# Designing a minibinder against bacterial glucose 1-dehydrogenase 2

Target, glucose 1-dehydrogenase 2: MIERGIRGRIVNISTVGAHLVHKDAAVYDAAKAAVEMMTRNMAFELAPYGISVNCVAPGAIMERPGVGEDRQAWERYARNNIPFGRVGRAEDIAAAVLFFCLPETEFTTGQVLVVDGAHTTYIKEDWD

Starting binder: SILLQFLTQFFDAYDSMPNPPDFPSIFVDEPDEDGIQVVEIFAGDFDEDGEPTDDYRLVARLVYNVDNEEVKEAAMFGEFAQFPIHLN

Computed backbone of the complex, before any changes:
């Protein structure tokens, strides 16, 4: 990209694999924060080359019913914990990535877009 | 659009994996003078200490014409090669 003088877009996804989910929550949070920090650093360094760098931070996603989890349990979790009332889908994340790839969004760089149906916006106790 | 379909199918595959890579990165080139856009997805992992590993790798590529949406290449690689990709 840079060596050829090609302008463009980079979109980092700040999710971590299942193996980090089995570990201390602090390690998971650190890895996610590292991707978000890397996004800001890359955006600063690459802006002179006409390359925008952003991050999409997905919340809870369930795409295929029955893969690893009971659909009804996931839907109950979403109703109780996600203000939008559902878990996200692959399309929700793809649309967010596409937004950062539009010619019209070139000036948006170094940003993190959280796609979580407002899941992390408020402390849960405020909903009781 | 072809790009939205490609991204949706990539994330659908990603969401179905029991042990997906830790972070994908999508690289989208500006289309060239013939309207050809190259899109590449790389994936990396973090070790037990939260540090990036050295195995950052190409996992998907799309080459298509943005004007007429003709697909020149659409492929997934490595651990993603088991998932079909179907673009209209």
């Amino acid at each position: 990209m840079i060596e050829r003088g090609i302008r463009g877009r980079i979109v980092n996804i700040s999710t971590v694999g299942a193996h980090l989910v089995h570990k201390d929550a602090a390690v998971y949070d650190a890895a996610k924060a590292a991707v978000e920090m890397m996004t800001r650093n890359m955006a600063f360094e690459l802006a002179p080359y006409g390359i925008s760098v952003n991050c999409v931070a997905p919340g809870a996603i369930m795409e295929r019913p029955g893969v690893g989890e009971d659909r009804q349990a996931w839907e109950r979790y979403a109703r109780n914990n996600i203000p939008f009332g559902r878990v996200g889908r692959a399309e929700d994340i793809a649309a967010a990535v596409l937004f950062f790839c539009l010619p019209e969004t070139e000036f948006t760089t170094g940003q993190v877009l959280v796609v979580d149906g407002a899941h992390t916006t408020y402390i849960k106790e405020d909903w009781d | 659009s072809i790009l939205l379909q490609f991204l949706t199918q990539f994330f659908d595959a990603y969401d179905s994996m029991p042990n997906p890579p830790d972070f994908p990165s999508i690289f989208v080139d500006e289309p060239d003078e013939d309207g050809i856009q190259v899109v590449e997805i790389f994936a990396g992992d973090f070790d037990e200490d939260g540090e990036p590993t050295d195995d950052y790798r190409l996992v998907a590529r799309l080459v298509y014409n943005v004007d007429n949406e003709e697909v020149k290449e659409a492929a997934m690689f490595g651990e993603f090669a088991q998932f079909p990709i179907h673009l209209n």

Every structure and binding outcome here is predicted by computation, and none is measured.

## The first helix and strand

Following p.Asp12Glu and p.Glu30Asp, the binder is predicted to hold the target about as tightly as the starting design, which remains the current lead. In the binder's first helix, Glu12 still rests on target Ala90 but brings a like charge near target Glu91. In the loop after the first strand, Asp30 keeps its backbone hydrogen bond to target Arg7 while its salt bridge moves to target Arg9, suggesting that either arginine can serve.

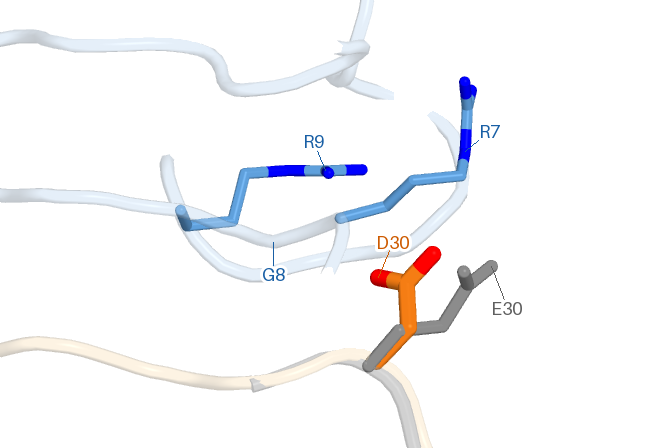
Close-up of p.Glu30Asp with target Arg7, Gly8 and Arg9, showing the old side chain in gray, the new one in orange and the target's residues in blue. Only one of the repeated predictions is pictured each time, with dashes for its possible hydrogen bonds; only those that persist from model to model count as bonds in the text.

Upon p.Val28Ala and p.Phe46Ile, the modelled complex forms about as readily as with the current lead. The binder's Ala28 loses contact with target Cys101 but stays paired with the backbone of target Arg9. Its loop residue Ile46 keeps target Ala31 and gives up His19, Leu20 and Val35. Those lost contacts appear dispensable, and the lead stands.

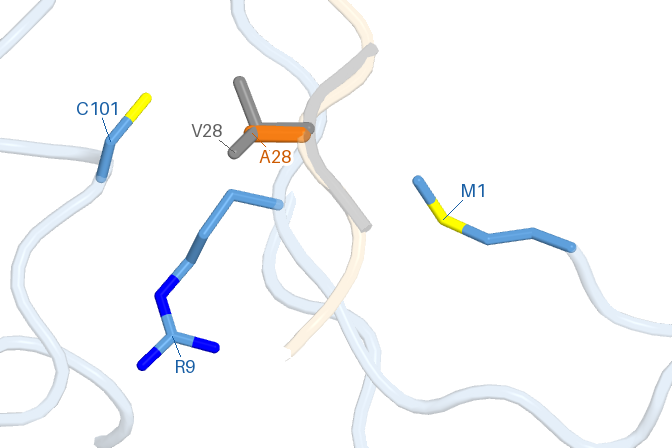
The p.Val28Ala replacement beside target Met1, Arg9 and Cys101.

The predicted affinity of the p.Leu7Ser and p.Phe23Ala variant comes out even with the current lead, so neither replacement is kept. On the binder's helix, Ser7 reaches target Ala94 but no longer Val97. On its strand, Ala23 trades packing against target Val35 for a backbone hydrogen bond to Thr15, which may offset some of the lost nonpolar contact.

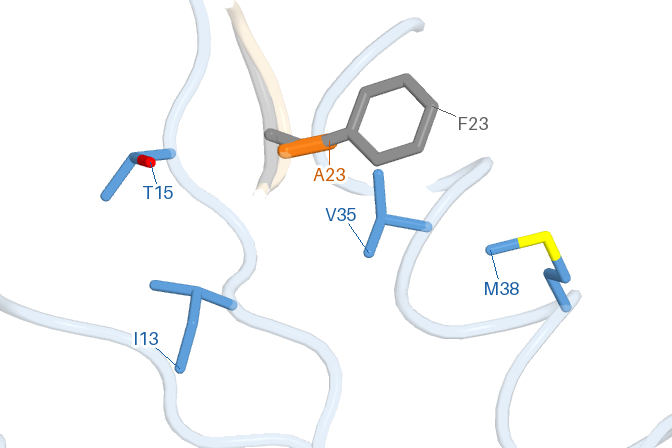
The p.Phe23Ala replacement with target Ile13, Thr15, Val35 and Met38.

For p.Asp12Glu with p.Gln82Lys, the expected affinity class is unaltered, and the lead stays. The binder's Glu12 again lies against target Ala90 and near Glu91, with no evident penalty for the like charges. Its loop position 82 makes no lasting contact as either glutamine or lysine.

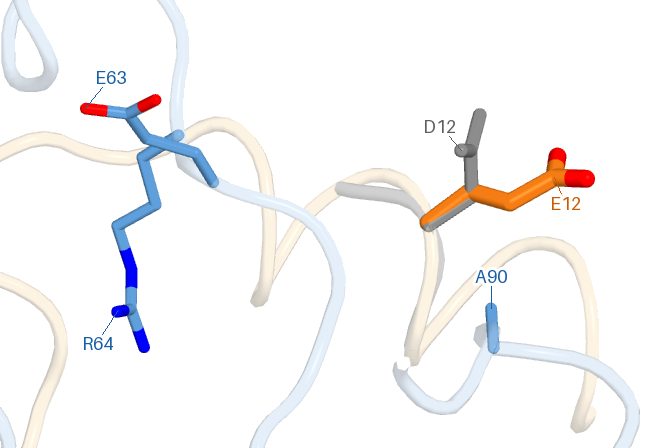
The p.Asp12Glu replacement near target Glu63, Arg64 and Ala90.

With p.Asn19Gln and p.Val28Ile, the binder should, by prediction, bind about as tightly as the current lead, which is retained. Binder loop position 19 goes from grazing target His19 to having no stable partner. On the strand, Ile28 adds packing against target Arg9 to the existing backbone bond and Cys101 contact, with no apparent benefit.

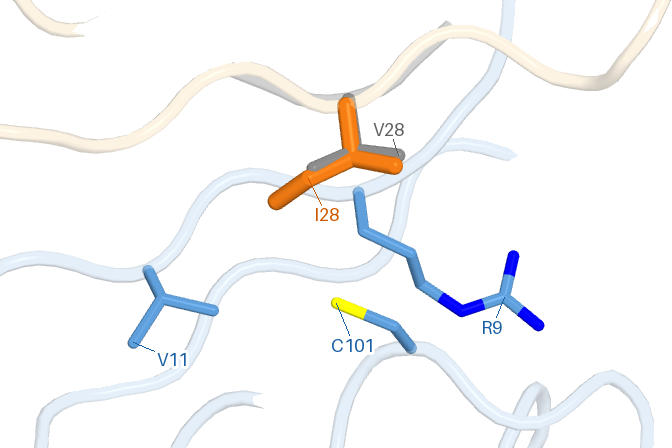
The p.Val28Ile replacement with target Arg9, Val11 and Cys101.

Upon p.Leu7Ser and p.Ile26Asp, the complex is predicted to form far less readily, and the variant is dropped. No reliable bound arrangement emerges, so the new contacts are unknown. In the lead, binder Ile26 pairs with the backbone of target Val11 and lies against Ile13. Ser7 is tolerated alongside Ala23, making Asp26 the likelier cause: a carboxylate is costly to bury against nonpolar residues, and aspartate favors strands poorly. A combined effect remains possible.

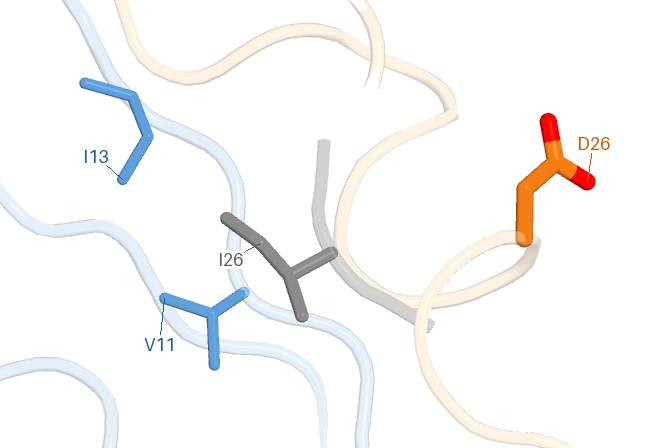
The p.Ile26Asp replacement, laid onto the earlier design's pose, with target Val11 and Ile13.

## The helix face and nearby loops

Set against the current lead, the computed affinity of the p.Leu3Lys and p.Pro21Lys variant comes out level, and neither is adopted. Near the start of the binder's helix, Lys3 lies on target Leu98 as leucine does, probably using its hydrocarbon stem. Binder loop position 21 has no steady partner before or after.

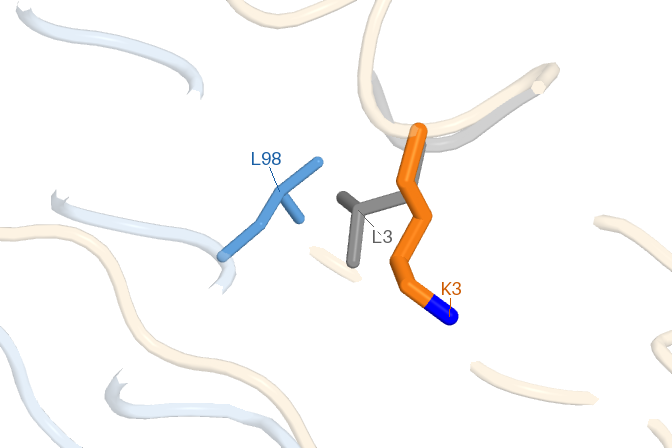
The p.Leu3Lys replacement against target Leu98.

The predicted affinity class for p.Phe11Leu with p.Asp15Phe is improved, and this variant becomes the current lead. The binder's Asp15 only brushes target Ile61, Glu63 and Ala90, whereas Phe15 settles against Val16, Pro58, Ile61, Ala90 and Ile93. One helical turn earlier, the smaller Leu11 keeps target Ala90, Ile93 and Ala94 but releases Ile13 and Val97.

Covering a nonpolar patch with a ring in place of a charge plausibly explains the gain, and leucine may leave room for that ring. Neither replacement is tested alone, so the credit belongs to the pair.

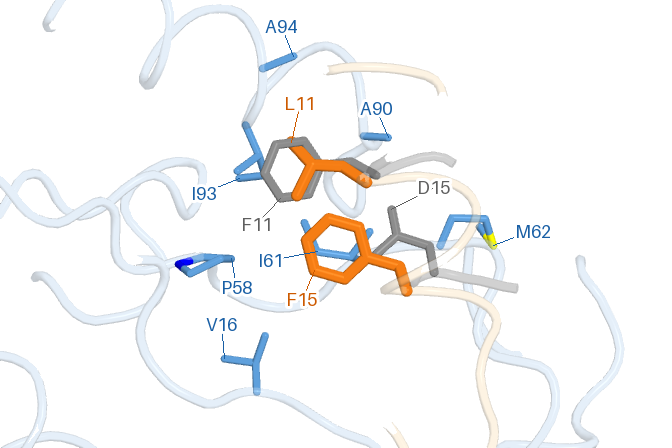
The p.Asp15Phe and p.Phe11Leu replacements among target Val16, Pro58, Ile61, Met62, Ala90, Ile93 and Ala94.

## The paired strand and its flanks

Following p.Pro24Val and p.Phe27Tyr, the binder is expected to bind more tightly than the current lead, and both are carried forward into a new lead. On the binder's strand, Val24 keeps the backbone bond to target Ile13 but loses proline's packing there, while Tyr27 covers target Met1 and Ile10 just as phenylalanine does. In the helix, binder Leu7 gains target Leu98, and Leu11 gains target Ile13.

The contacts at the replaced positions do not explain the gain. Valine suits a strand better than proline and may steady the pairing, but its effect cannot be separated from tyrosine's.

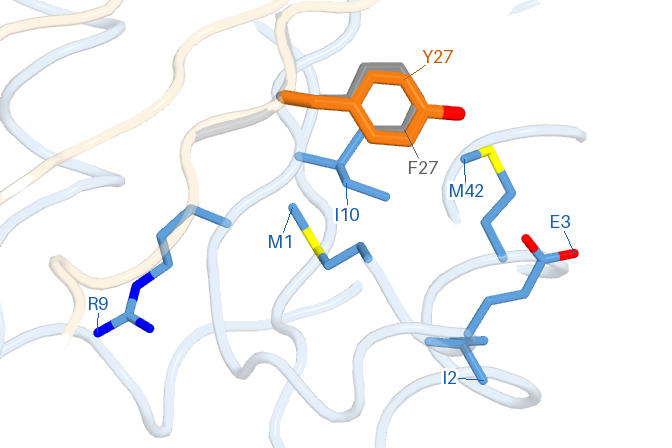
The p.Phe27Tyr replacement with target Met1, Ile2, Glu3, Arg9, Ile10 and Met42.

Upon p.Leu4Arg and p.Asp22Glu, the modelled complex forms about as readily, leaving the lead in place. The binder's Arg4 keeps target Leu98 but loses Ala94. At the start of its strand, Glu22 makes a backbone hydrogen bond to target Thr15, which aspartate only skirts. Bonds at this end seem to shift with little consequence.

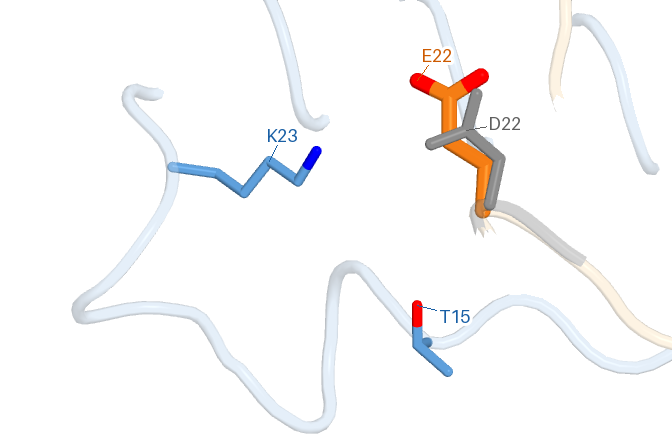
The p.Asp22Glu replacement near target Thr15 and Lys23.

In predicted affinity, the p.Pro18Arg and p.Ser25Ala variant comes out even with the current lead and is set aside. The binder's loop residue Arg18 reaches target Pro65, where proline has no steady contact. Its strand residue Ala25 loses serine's hydrogen bond to target Asn12. Either both changes matter little or they cancel.

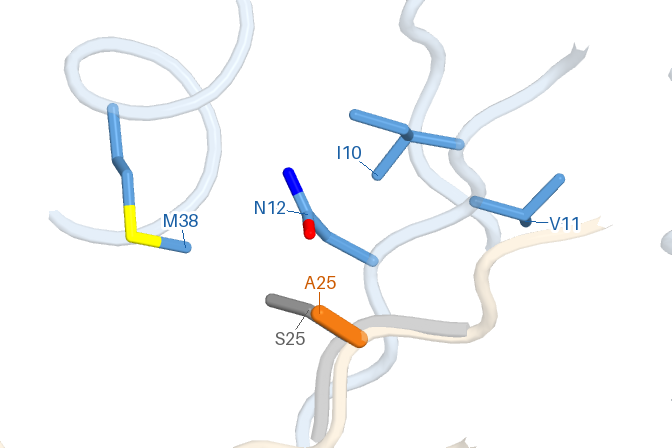
The p.Ser25Ala replacement with target Ile10, Val11, Asn12 and Met38.

For p.Leu4Val with p.Glu30Asn, the computed affinity class is unaltered, as is the lead. Binder Val4 holds target Leu98 but not Ala94. Binder Asn30 loses the salt bridge to target Arg7 yet retains the packing and backbone bond, suggesting that this charge pair is optional.

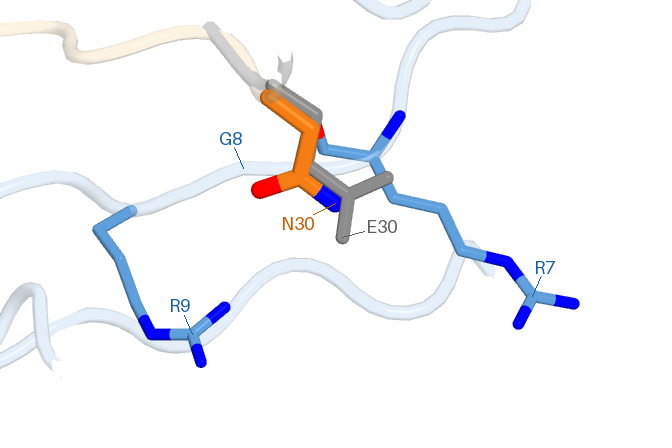
The p.Glu30Asn replacement beside target Arg7, Gly8 and Arg9.

Following p.Ile26Met and p.Val28Phe, predicted binding is about as tight as for the current lead, which stays. Binder Met26 preserves isoleucine's backbone bond to target Val11 and its packing on Ile13 and Val97, consistent with a need for nonpolar character here. Binder Phe28 spreads beyond target Cys101 onto Arg9, Val11 and Val97, but the broader contact brings no evident reward.

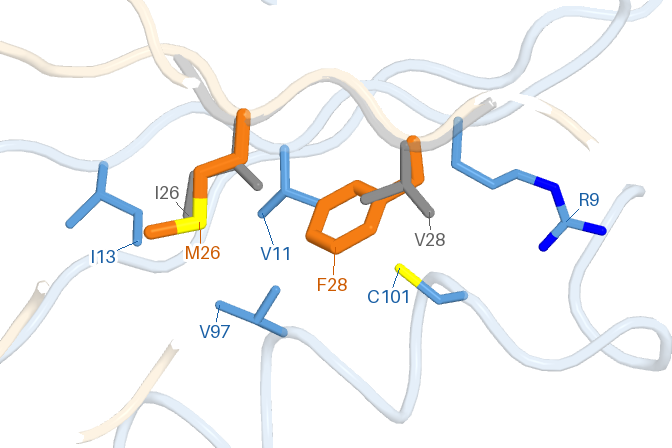
The p.Val28Phe and p.Ile26Met replacements with target Arg9, Val11, Ile13, Val97 and Cys101.

## The rim of the interface

Upon p.Ser16Ala and p.Phe23Tyr, the complex is computed to form as readily as with the current lead, and neither is kept. Binder helix position 16 scarcely meets target Glu63 in either form. On the strand, Tyr23 rests on target Met38 like phenylalanine, with no new bond from its hydroxyl.

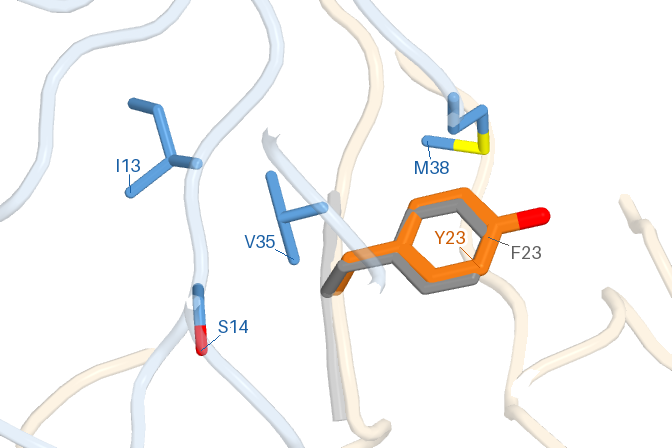
The p.Phe23Tyr replacement with target Ile13, Ser14, Val35 and Met38.

The expected affinity of the p.Asp12Ser and p.Phe23Leu variant comes out level with the current lead, which is retained. Binder Ser12 hydrogen bonds to target Glu63, where aspartate only grazes Ala90. Binder Leu23 keeps target Met38 and adds Val35, so an aromatic ring seems unnecessary there.

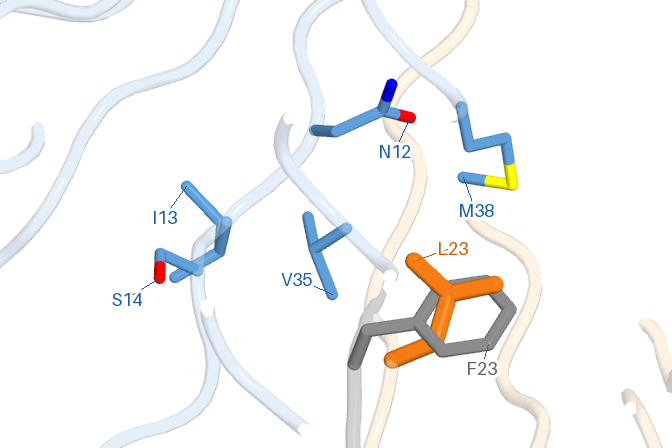
The p.Phe23Leu replacement among target Asn12, Ile13, Ser14, Val35 and Met38.

The modelled affinity class for p.Leu4Glu with p.Pro21Ala is unaltered, and the lead stands. Binder Glu4, like arginine and valine there, keeps target Leu98 and loses Ala94; tolerance of either charge suggests a partly exposed site. Binder Ala21 gains a backbone hydrogen bond to target Thr15 that proline lacks.

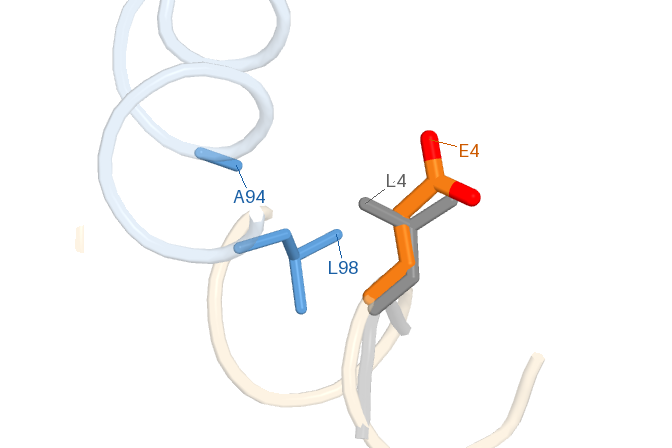
The p.Leu4Glu replacement near target Ala94 and Leu98.

With p.Ser16Lys and p.Phe23Tyr, the binder is predicted to match the current lead, and neither is adopted. Binder Lys16 lies against target Glu63, which serine hardly reaches, but forms no salt bridge. Binder Tyr23 again sits on target Met38, while Asp12 comes near the like charge of target Glu63.

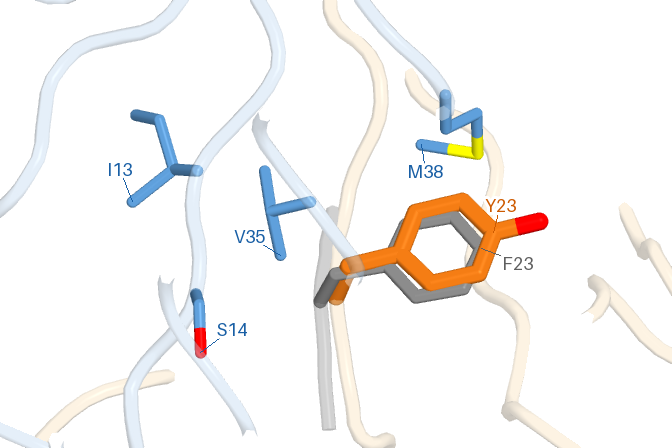
The p.Phe23Tyr replacement in this variant, with target Ile13, Ser14, Val35 and Met38.

Upon p.Leu7Lys and p.Asp29Asn, the modelled complex forms less readily, and the lead is kept. Binder Lys7 still touches target Val97 but loses Leu98, as do its helix neighbors Leu3 and Leu4 in the latter case. On the strand, Asn29 keeps target Ile6 but forfeits the salt bridge to Arg4. Since serine at binder position 7 is tolerated in the starting background, lysine's charge or length may disturb the helix more than simply removing leucine does. The lost salt bridge could also be responsible.

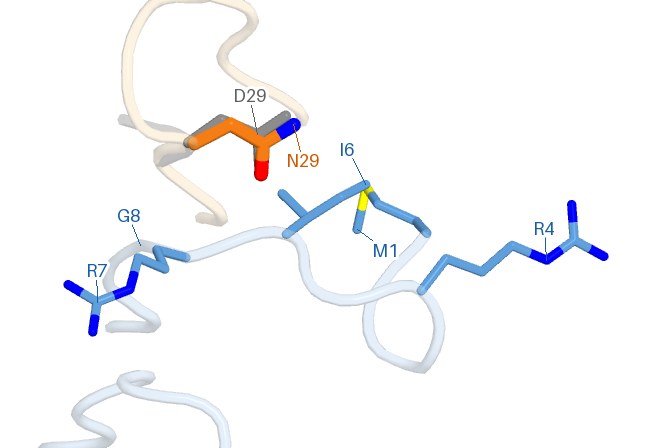
The p.Asp29Asn replacement with target Met1, Arg4, Ile6, Arg7 and Gly8.

## What this target favors

The best design overall carries p.Phe11Leu, p.Asp15Phe, p.Pro24Val and p.Phe27Tyr. It is predicted to bind better than the start, with a confidently modelled interface.

Final binder: SILLQFLTQFLDAYFSMPNPPDFVSIYVDEPDEDGIQVVEIFAGDFDEDGEPTDDYRLVARLVYNVDNEEVKEAAMFGEFAQFPIHLN

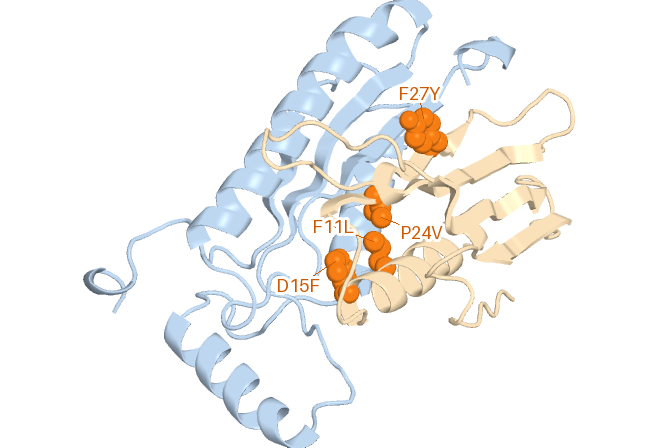
The whole final complex, with the target in pale blue, the binder in pale orange and the side chains that differ from the start as orange spheres.

The predictions favor a binder strand whose backbone, at positions 24, 26, 28 and 30, pairs with target Ile13, Val11, Arg9 and Arg7. Binder position 26 is best kept nonpolar, as isoleucine or methionine, while position 28 accepts sizes from alanine to phenylalanine. Val24 and Tyr27 are favored as a pair, with the ring covering target Met1 and Ile10.

Alongside the strand, the predictions favor a nonpolar helix face: binder Leu7 on target Val97 and Leu98, Leu11 on target Ile13, Ile93 and Ala94, and Phe15 on target Pro58, Ile61, Ala90 and Ile93. Binder positions 3, 4, 12, 16 and 23 are permissive, and added contacts at the rim bring no predicted gain.

The replacements to avoid are aspartate at binder position 26 and, less certainly, lysine at position 7 or loss of the acid at position 29 that meets target Arg4, although none of these is tested alone.